# Designing an antibody Fv against a Nocardia DUF397 protein

The target, a DUF397 domain-containing protein from Nocardia: MIAPPLVWRTSSYSGNTGGNCVEVASDGAHVFIRDSKYRREPSNDPSAEPVITLTPDQWDNFVKVALNRSKGPTEPAIEIDPAAHVELRAAGGPTLRFTPQEWEAFTAGATGGEFDSEILAA

The starting Fv: VH: DVKLVESGGGLVKLGGSLKLSCAASGFDFSESVLSWVRQTPEKRLELVATIYSDASNTYHPDTMKGRFTISRDNAKNTLYLQMSSLKSEDTALYYCARTDIKEGLALAYWGQGTTLTVSS VL: DVVMTQTPLSLPVSLGDPASISCRSSQSVLNIYGVKLLHWYLQKPGQSPKLLIYKDSERASGVPDKFSGSGSGTDFTLKISRVEAEDQGVYFCSQNFRRQFTFGGGTKLEIK

Backbone model:
Amino acid sequence: MIAPPLVWRTSSYSGNTGGNCVEVASDGAHVFIRDSKYRREPSNDPSAEPVITLTPDQWDNFVKVALNRSKGPTEPAIEIDPAAHVELRAAGGPTLRFTPQEWEAFTAGATGGEFDSEILAA
Amino acid sequence: DVKLVESGGGLVKLGGSLKLSCAASGFDFSESVLSWVRQTPEKRLELVATIYSDASNTYHPDTMKGRFTISRDNAKNTLYLQMSSLKSEDTALYYCARTDIKEGLALAYWGQGTTLTVSS
Amino acid sequence: DVVMTQTPLSLPVSLGDPASISCRSSQSVLNIYGVKLLHWYLQKPGQSPKLLIYKDSERASGVPDKFSGSGSGTDFTLKISRVEAEDQGVYFCSQNFRRQFTFGGGTKLEIK
């Protein structure tokens, strides 16, 4: 193994299942986002798991907008559908869909510093 | 209405043990993030421990590790603090508090507290 | 641990006058996205603490607009535009960066 495996992190504020959440990892060059629900469906192909890949600058802007610290377009795009689910739409890539509760847990973790670059790189 | 009621405080000798309880109502307890915070006789506030909705996820400040254990029973809507090897400096009013995710992760709801006195 | 230092420790104020309480942290309480994890509580005589201000400047639910918070870096201030008898008590600043709650030593506000 030339590089260490990614360490996927979840918010401490995820619900009592702990399994239905936004997952975030970094290799230092990129930040990765995935949905834990993909792997809970046994018929899903593990090699086809959707992963959003961001540069550090894209990640910073995305989180700032998610925390209402900035406005404007993001990568991935953040869209709220009529059922109040949050969709993260990567340009030319996958779309991830989260419940309002899963999204709130993510933004709470981010607010508390749990997804700061120092934490993700460790 | 959010309600937090602490109990189980009292007088305990040095080196003793005591378990505090916090009965909760008016919110979804199983999804909540809860803390024990103590107020010393000098009126200083100190975090004792926090427990998350995933009950295996806990936080204790270094000064509290090893002697205090936070736990929860979601079926009883009750938060616990097991204290052991008690010292005179543990004399305090112990509060149960709930984090408000929408208010900066701050402790937005507090009980009335239960008093622990450690005597020599 | 992040040490929170409050000044003054005691603040006698004439009825109707403004009041200002300072809080300094030993290190930054901002996350990398600029959220200020600095909060203010009021403990009135005989009561438990009550959240007044969160994230430096946001008033908690039901808190009147005479309370305002501001600050930058490590230096933060709570202002009360006009002190009334019901504002008496001990004011605490607090930070909770990365789950580590620490509190200032408190400022006792009294009508003189």
């Amino acid at each position: 193994m030339i590089a260490p495996p990614l360490v996927w992190r979840t918010s401490s504020y995820s619900g009592n299942t702990g399994g239905n959440c936004v997952e975030v990892a970094s290799d230092g060059a990129h930040v990765f986002i995935r949905d834990s629900k993909y792997r809970r469906e046994p018929s899903n192909d593990p090699s086809a798991e959707p992963v959003i890949t961001l540069t550090p600058d894209q990640w910073d802007n995305f989180v700032k907008v998610a925390l209402n610290r900035s406005k404007g377009p993001t990568e991935p795009a953040i869209e709220i559908d009529p059922a109040a689910h949050v969709e993260l739409r990567a340009a030319g890539g996958p779309t991830l869909r989260f419940t309002p509760q899963e999204w709130e847990a993510f933004t709470a973790g981010a607010t508390g510093g749990e997804f700061d670059s120092e934490i993700l790189a460790a | 209405d959010v309600k937090l009621v602490e109990s189980g405080g009292g007088l305990v000798k040095l080196g003793g043990s005591l378990k505090l309880s916090c009965a909760a109502s008016g919110f979804d307890f199983s999804e909540s993030v809860l803390s024990w915070v103590r107020q010393t006789p000098e009126k200083r506030l100190e975090l004792v421990a926090t427990i998350y909705s995933d009950a295996s996820n806990t936080y204790h400040p270094d000064t509290m590790k090893g002697r205090f254990t936070i736990s929860r029973d979601n079926a009883k809507n009750t938060l616990y603090l097991q204290m052991s090897s008690l010292k005179s400096e543990d004399t305090a009013l112990y509060y149960c508090a709930r984090t408000d995710i929408k208010e900066g992760l701050a402790l937005a709801y507090w009980g009335q507290g239960t008093t622990l006195t450690v005597s020599s | 641990d992040v040490v929170m230092t409050q000044t003054p420790l005691s603040l006698p104020v004439s009825l109707g006058d403004p009041a200002s309480i300072s809080c300094r942290s030993s290190q930054s309480v901002l996350n990398i996205y600029g959220v200020k994890l600095l909060h203010w509580y009021l403990q009135k005589p005989g009561q438990s603490p009550k959240l007044l201000i969160y994230k430096d400047s946001e008033r908690a639910s039901g808190v009147p607009d005479k309370f305002s918070g501001s600050g930058s870096g490590t230096d933060f201030t709570l202002k009360i535009s006009r002190v009334e008898a019901e504002d008496q008590g001990v004011y605490f600043c607090s930070q909770n960066f990365r789950r580590q709650f620490t509190f200032g030593g408190g400022t006792k506000l009294e009508i003189k």

The site combines target loops around Tyr13 and Gly112 with helical surfaces that include Trp59 to Leu67 and Glu104 to Ala108. Heavy Val33, Tyr52, Ile101 and Leu105 gather around target Tyr13. Light Tyr33 lies against the Trp59 helix, and light Arg98 reaches target Asp116 and Glu118.

Residues marked heavy or light belong to the binder, and numbering is sequential along each chain. The parent sequence is the best design so far. All structures and binding outcomes here are computed predictions, not measurements.

## CDR-L1 and CDR-H2

Is light V35I predicted to hold the target more firmly than the parent sequence does? No, about as firmly.

Light Val35 rests against target Arg69, and the larger isoleucine also reaches Leu67 and Thr111. Light Tyr33 gains a backbone hydrogen bond to target Arg69 but loses its bond to Trp59, while light Asn31 loses its bond to the target Ala110 backbone. The gains and losses may cancel, and valine stays.

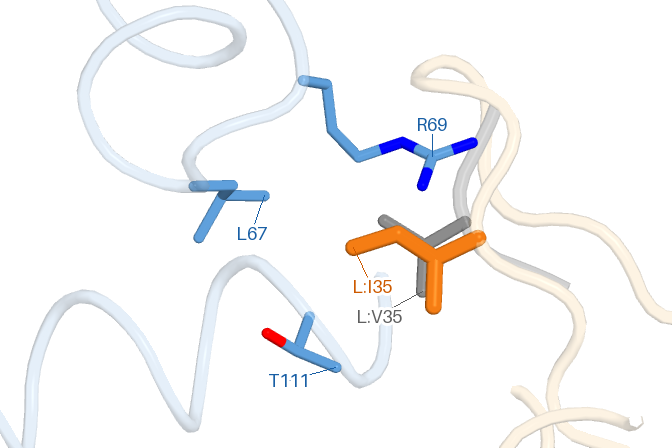
Light V35I beside target Leu67, Arg69 and Thr111, with the old side chain gray, the new one orange and target residues blue. The close-ups each come from a single predicted structure, whose polar contacts are dashed; a bond that most other predictions lack is treated as absent in the text.

Does heavy S53D with light Y33M hurt or help predicted binding? It hurts badly.

In the parent, heavy Ser53 hydrogen-bonds to the backbone of target Ser14. Light Tyr33 bonds to target Trp59 and lies across Asp60, Val63, Lys64 and Leu67. The candidate cannot be placed reliably on the target, so its contacts are unknown and neither mutation can be singled out. Both are dropped.

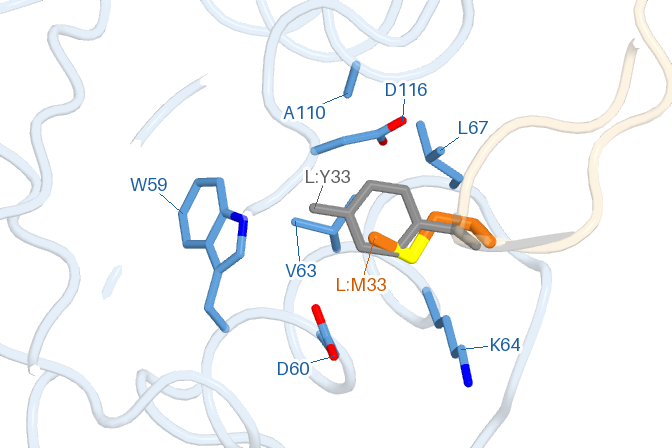
Light Y33M with target Trp59, Asp60, Val63, Lys64 and Leu67.

Can heavy Y52F with light V35K out-bind the parent sequence in the model? No, it falls short.

Heavy Phe52 keeps the tyrosine's contacts with target Ser12 and Tyr13. Light Lys35 touches target Thr111 instead of Arg69, and light Asn31 loses its bond to target Ala110, though light Phe97 picks up target Gly112 and Gly113. A positive charge near Arg69 may be unwelcome, but the pairing leaves that unproven. The parent stands.

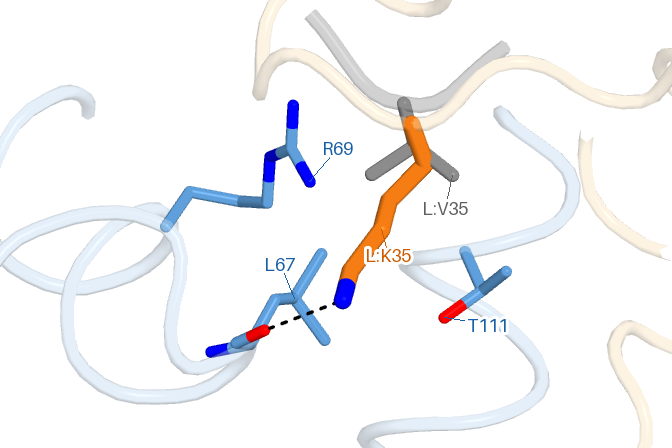
Light V35K with target Leu67, Arg69 and Thr111.

## The CDR3 loops and the target's acidic stretch

Can I order light I32H/R98Y without expecting to lose binding? Yes, binding is predicted to improve.

Light Ile32 only leaned on target Asp116. Histidine keeps that contact, adds a backbone hydrogen bond to it, and also bonds to target Asp60. Light Tyr98 gives up arginine's salt bridges to target Asp116 and Glu118, retains the Gly112 backbone bond and Ile119 contact, and meets Glu114. Heavy Asp54 and light Phe97 gain contacts with target Gly15 and Gly113, respectively. A polar residue at light 32 plausibly suits these acidic surroundings, but the gain belongs to the pair, and both are carried forward.

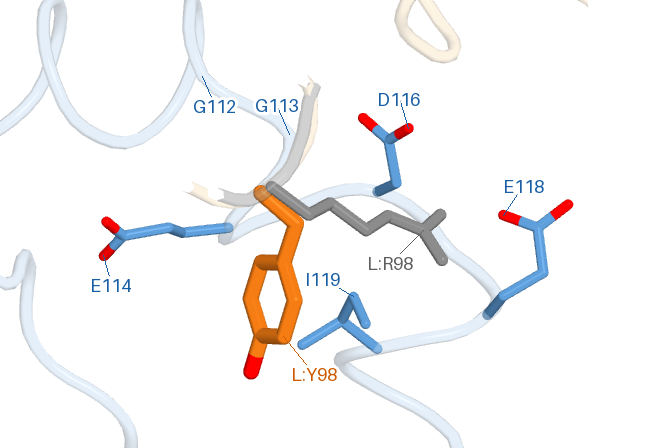
Light R98Y with target Gly112, Glu114, Asp116, Glu118 and Ile119.

Does heavy L105W with light Y98W lose predicted affinity? Yes, a great deal.

Heavy Leu105 sits among target Tyr13, Ala108 and Thr111, while light Tyr98 lies against target Glu114 and Ile119. With tryptophan at both positions, no dependable complex emerges. One or both rings may be too bulky, and neither is kept.

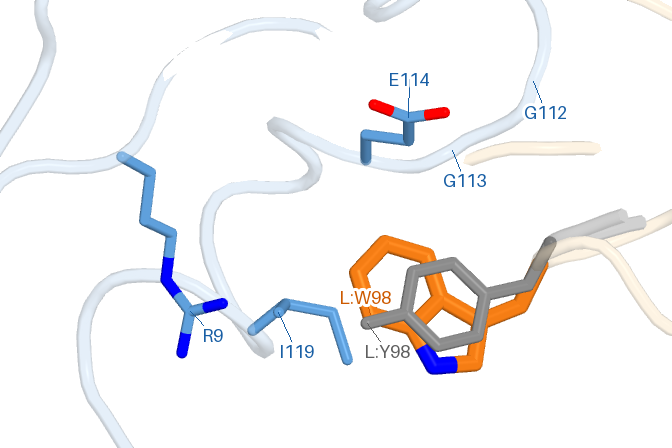
Light Y98W with target Gly112, Gly113, Glu114 and Ile119.

Would heavy K102L with light H32I leave the target more firmly bound? No, the predicted hold is much weaker.

Heavy Lys102 only grazes target Glu104 in this parent, and leucine finds no lasting contact. Light Ile32 keeps the backbone bond and packing with target Asp116 but cannot make histidine's bond to Asp60. Putting hydrocarbon near acidic residues may be costly at either position. The parent is unchanged.

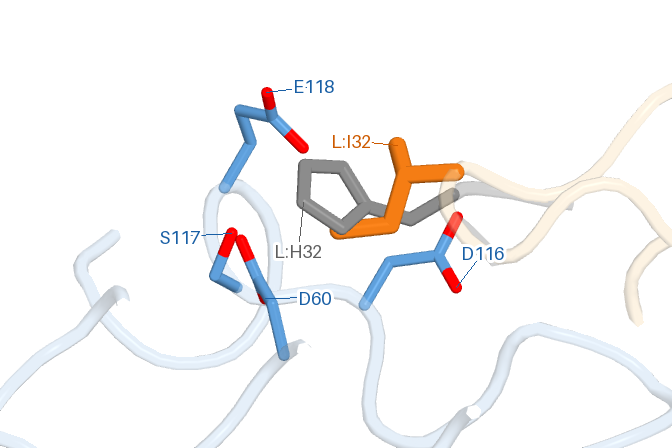
Light H32I with target Asp60, Asp116, Ser117 and Glu118.

## Light 32 and 33, between helix and loop

Does light Y33F/Y98R hurt or help modelled binding? It helps.

Without the hydroxyl, light Phe33 loses hydrogen bonds to target Trp59 and the Phe115 backbone. It also leaves Asp60, but still covers Val63, Lys64 and Leu67. Light Arg98 restores the salt bridges to target Asp116 and Glu118 and bonds to the Gly113 backbone. Charge pairing is a plausible source of the gain, although the mutations are not separated. This candidate becomes the parent sequence.

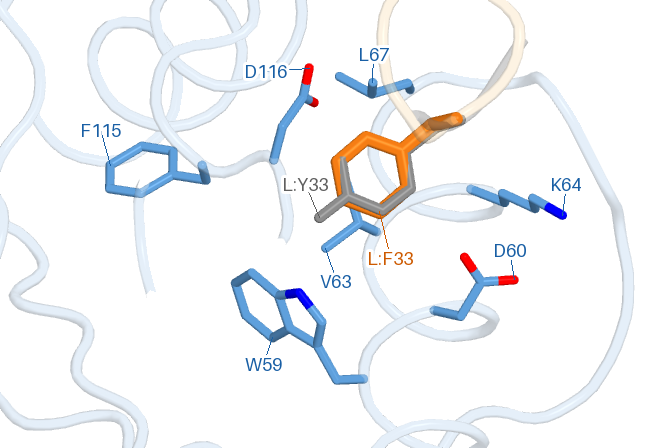
Light Y33F with target Trp59, Val63, Lys64, Leu67 and Phe115.

Can light H32D out-bind the parent sequence? Yes, it is predicted to.

Like histidine, light Asp32 touches target Asp116 and bonds to it through the backbone. It adds hydrogen bonds to both the backbone and side chain of target Ser117, which apparently outweigh the repulsion from Asp116. Elsewhere, light Phe33 gains contact with target Trp59, and heavy Ile101 loses target Ala108. An acidic patch can evidently accept another acid when hydrogen-bond donors are in reach. Asp32 is carried forward.

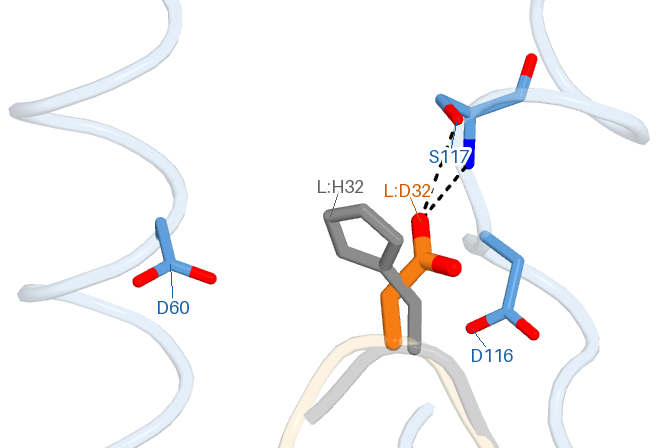
Light H32D with target Asp60, Asp116 and Ser117.

Can I order light F33L without worrying about binding? No, binding is expected to drop.

Light Phe33 spans target Trp59, Asp60, Val63, Lys64 and Leu67, whereas leucine reaches only Val63 and Lys64. Heavy Leu105 also loses touch with target Thr111. Leucine's branched shape may sit awkwardly against the helix, so the lost contacts need not be the cause in themselves. Phenylalanine stays.

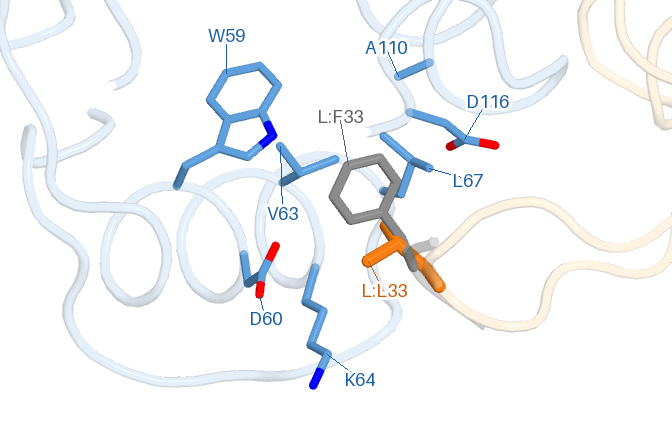
Light F33L with target Trp59, Asp60, Val63, Lys64 and Leu67.

Does heavy S53L with light D32L lose affinity in the model? Yes, and the loss is large.

Heavy Ser53 only skims the target loop from Tyr13 to Asn16, and leucine settles against Gly15. Light Leu32 keeps the backbone bond to target Asp116 and touches Ser117, but its nonpolar side chain cannot hydrogen-bond there. That loss is a likely contributor, though the heavy mutation may share the blame. Neither is adopted.

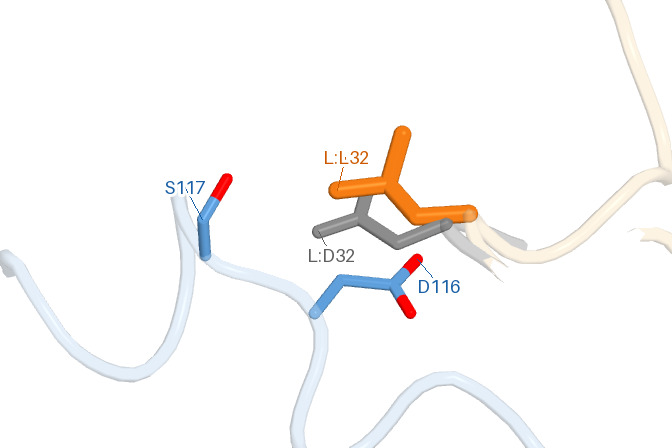
Light D32L with target Asp116 and Ser117.

Might light D32G/V35K grip the target more firmly than the parent sequence? No, the predicted grip is far weaker.

The model finds no trustworthy arrangement for this candidate. Glycine removes the side chain that bonded to target Ser117 and may loosen CDR-L1, while lysine puts a positive charge where valine met target Arg69. Either could matter, and the parent stands.

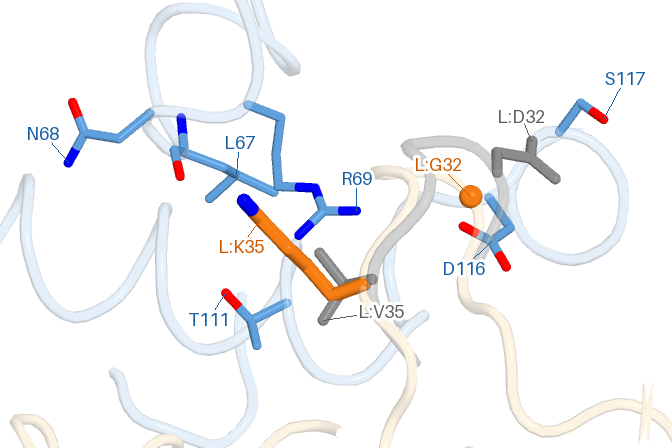
Light D32G/V35K laid onto the earlier design's pose, with target Leu67, Arg69, Thr111, Asp116 and Ser117.

## CDR-H2 and the light-chain loops

Does heavy N57S hurt or help predicted binding? It does neither.

Heavy Asn57 merely brushes target Ser12, and the shorter serine has no consistent contact. The position seems to contribute little, and asparagine is retained.

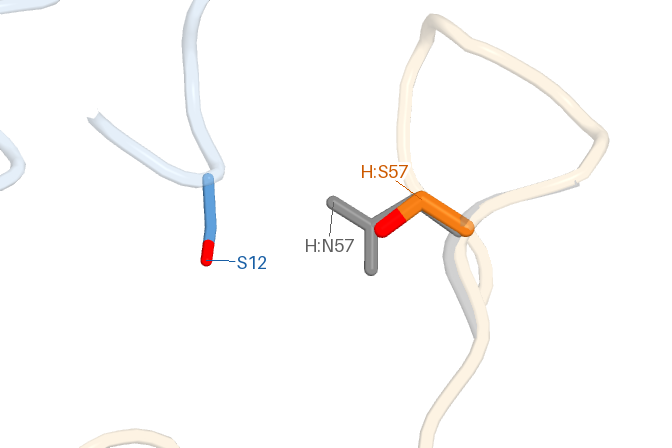
Heavy N57S with target Ser12.

Can light N31M/D32N out-bind the parent sequence? No, it is predicted to fall far short.

Light Asn31 hydrogen-bonds to the backbone of target Ala110 and Thr111, whereas methionine makes no stable contact. Light Asn32 takes over those bonds and abandons target Asp116 and Ser117. Light Phe33 leaves target Leu67 and meets Phe115 and Asp116, and light Arg98 loses its bond to target Gly113. The pattern suggests that CDR-L1 has slipped, with one asparagine unable to do the work of both original residues. The candidate is set aside.

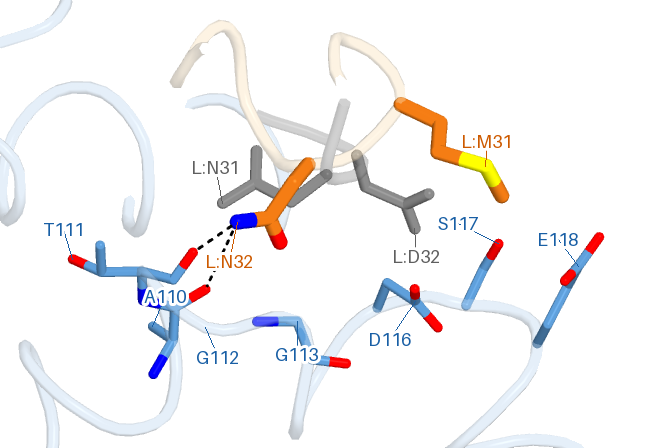
Light N31M/D32N with target Ala110, Thr111, Asp116 and Ser117.

Can I order heavy D54L with light F33L and expect to keep binding? No, predicted binding declines.

Heavy Asp54 rests on target Asn16, while its replacement only grazes Ser14. Light Leu33 again packs against just target Val63 and Lys64, this time with a backbone bond to Arg69, and heavy Leu105 again loses target Thr111. Since light F33L was unfavorable alone, it could account for the result, leaving the effect of heavy D54L uncertain. Neither is kept.

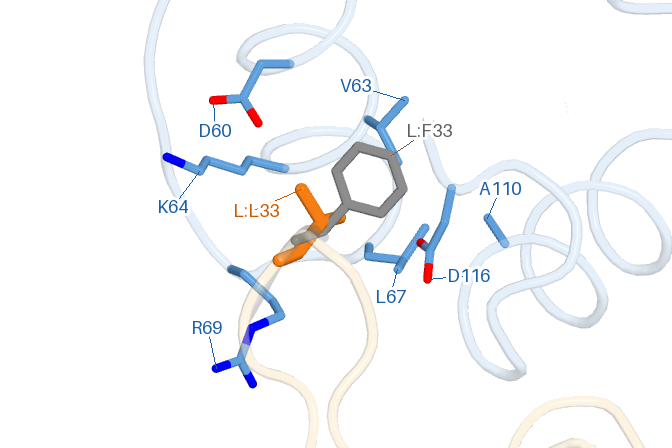
Light F33L with target Val63, Lys64, Leu67 and Arg69.

Does light R98W lose computed affinity? Yes, severely.

Light Arg98 bonds to the backbone of target Gly112 and Gly113, lies against Ile119, and pairs with Asp116 and Glu118. Tryptophan alone is enough to leave the complex without a reliable structure. Because tyrosine here was part of an improved candidate, lost charge is probably not the whole explanation, and the larger indole may not fit. Arginine stays.

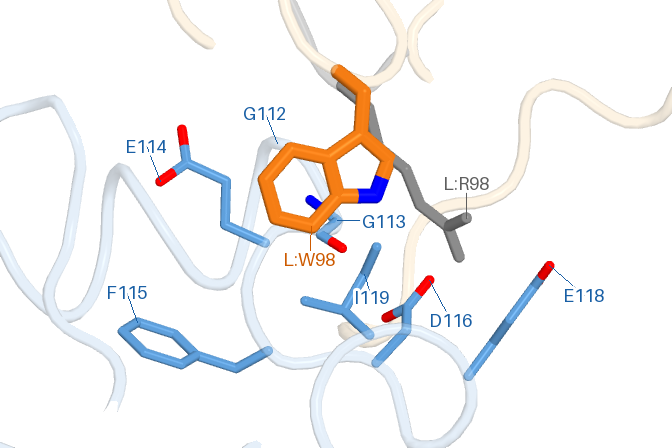
Light R98W laid onto the earlier design's pose, with target Gly112, Gly113, Asp116, Glu118 and Ile119.

Does light F33A leave the target more firmly bound than the parent sequence does? No, predicted binding is about the same.

Of the ring's contacts along the target helix, alanine keeps only Lys64. The contacts do not explain why it ties when leucine, which keeps more, does worse. Avoiding an awkward shape may matter more here than covering the surface. The parent keeps phenylalanine.

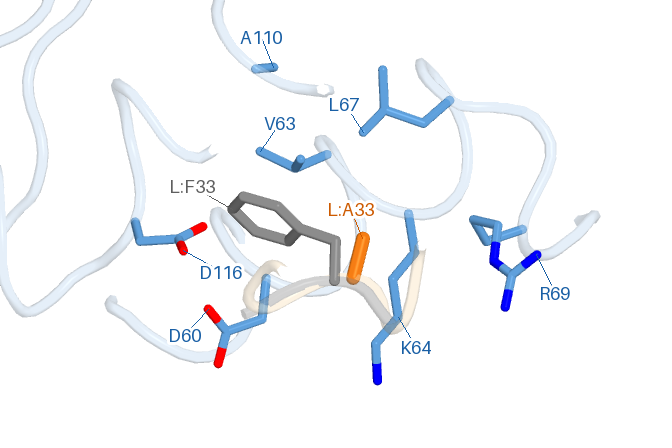
Light F33A with target Asp60, Val63, Lys64 and Leu67.

## The whole interface

The best design carries light I32D/Y33F and is predicted to bind far better than the start, with a confidently modelled interface.

Its sequence: VH: DVKLVESGGGLVKLGGSLKLSCAASGFDFSESVLSWVRQTPEKRLELVATIYSDASNTYHPDTMKGRFTISRDNAKNTLYLQMSSLKSEDTALYYCARTDIKEGLALAYWGQGTTLTVSS VL: DVVMTQTPLSLPVSLGDPASISCRSSQSVLNDFGVKLLHWYLQKPGQSPKLLIYKDSERASGVPDKFSGSGSGTDFTLKISRVEAEDQGVYFCSQNFRRQFTFGGGTKLEIK

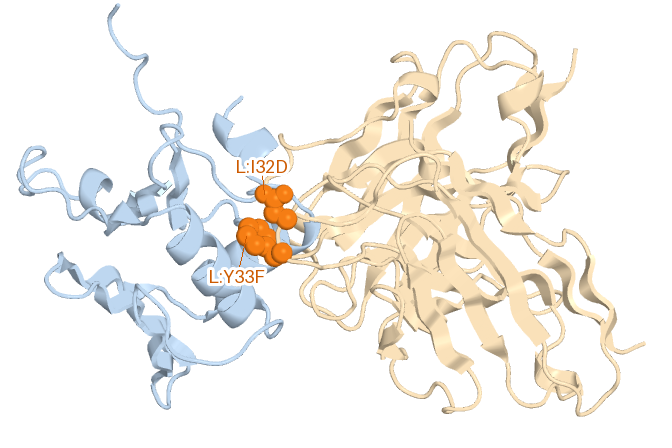
The final complex, with the target pale blue, the binder pale orange and side chains that differ from the start as orange spheres.

The predictions favor polar side chains along the target stretch from Ala110 to Glu118: light Asn31 for the Ala110 and Thr111 backbone, light Asp32 for Ser117, and light Arg98 for Asp116 and Glu118. Of these, only Asp32 is shown to bring a gain on its own. Against the Trp59 helix, light 33 accepts phenylalanine or alanine more readily than leucine, and beside target Arg69, light 35 accepts valine or isoleucine. Heavy Val33, Tyr52, Ile101 and Leu105 supply hydrophobic and aromatic packing around target Tyr13, although their separate contributions are untested.

The predictions argue most directly against tryptophan at light 98 and leucine at light 33. On the weaker evidence of paired mutations, they also discourage methionine at light 31 or 33, nonpolar residues or glycine at light 32, and lysine at light 35.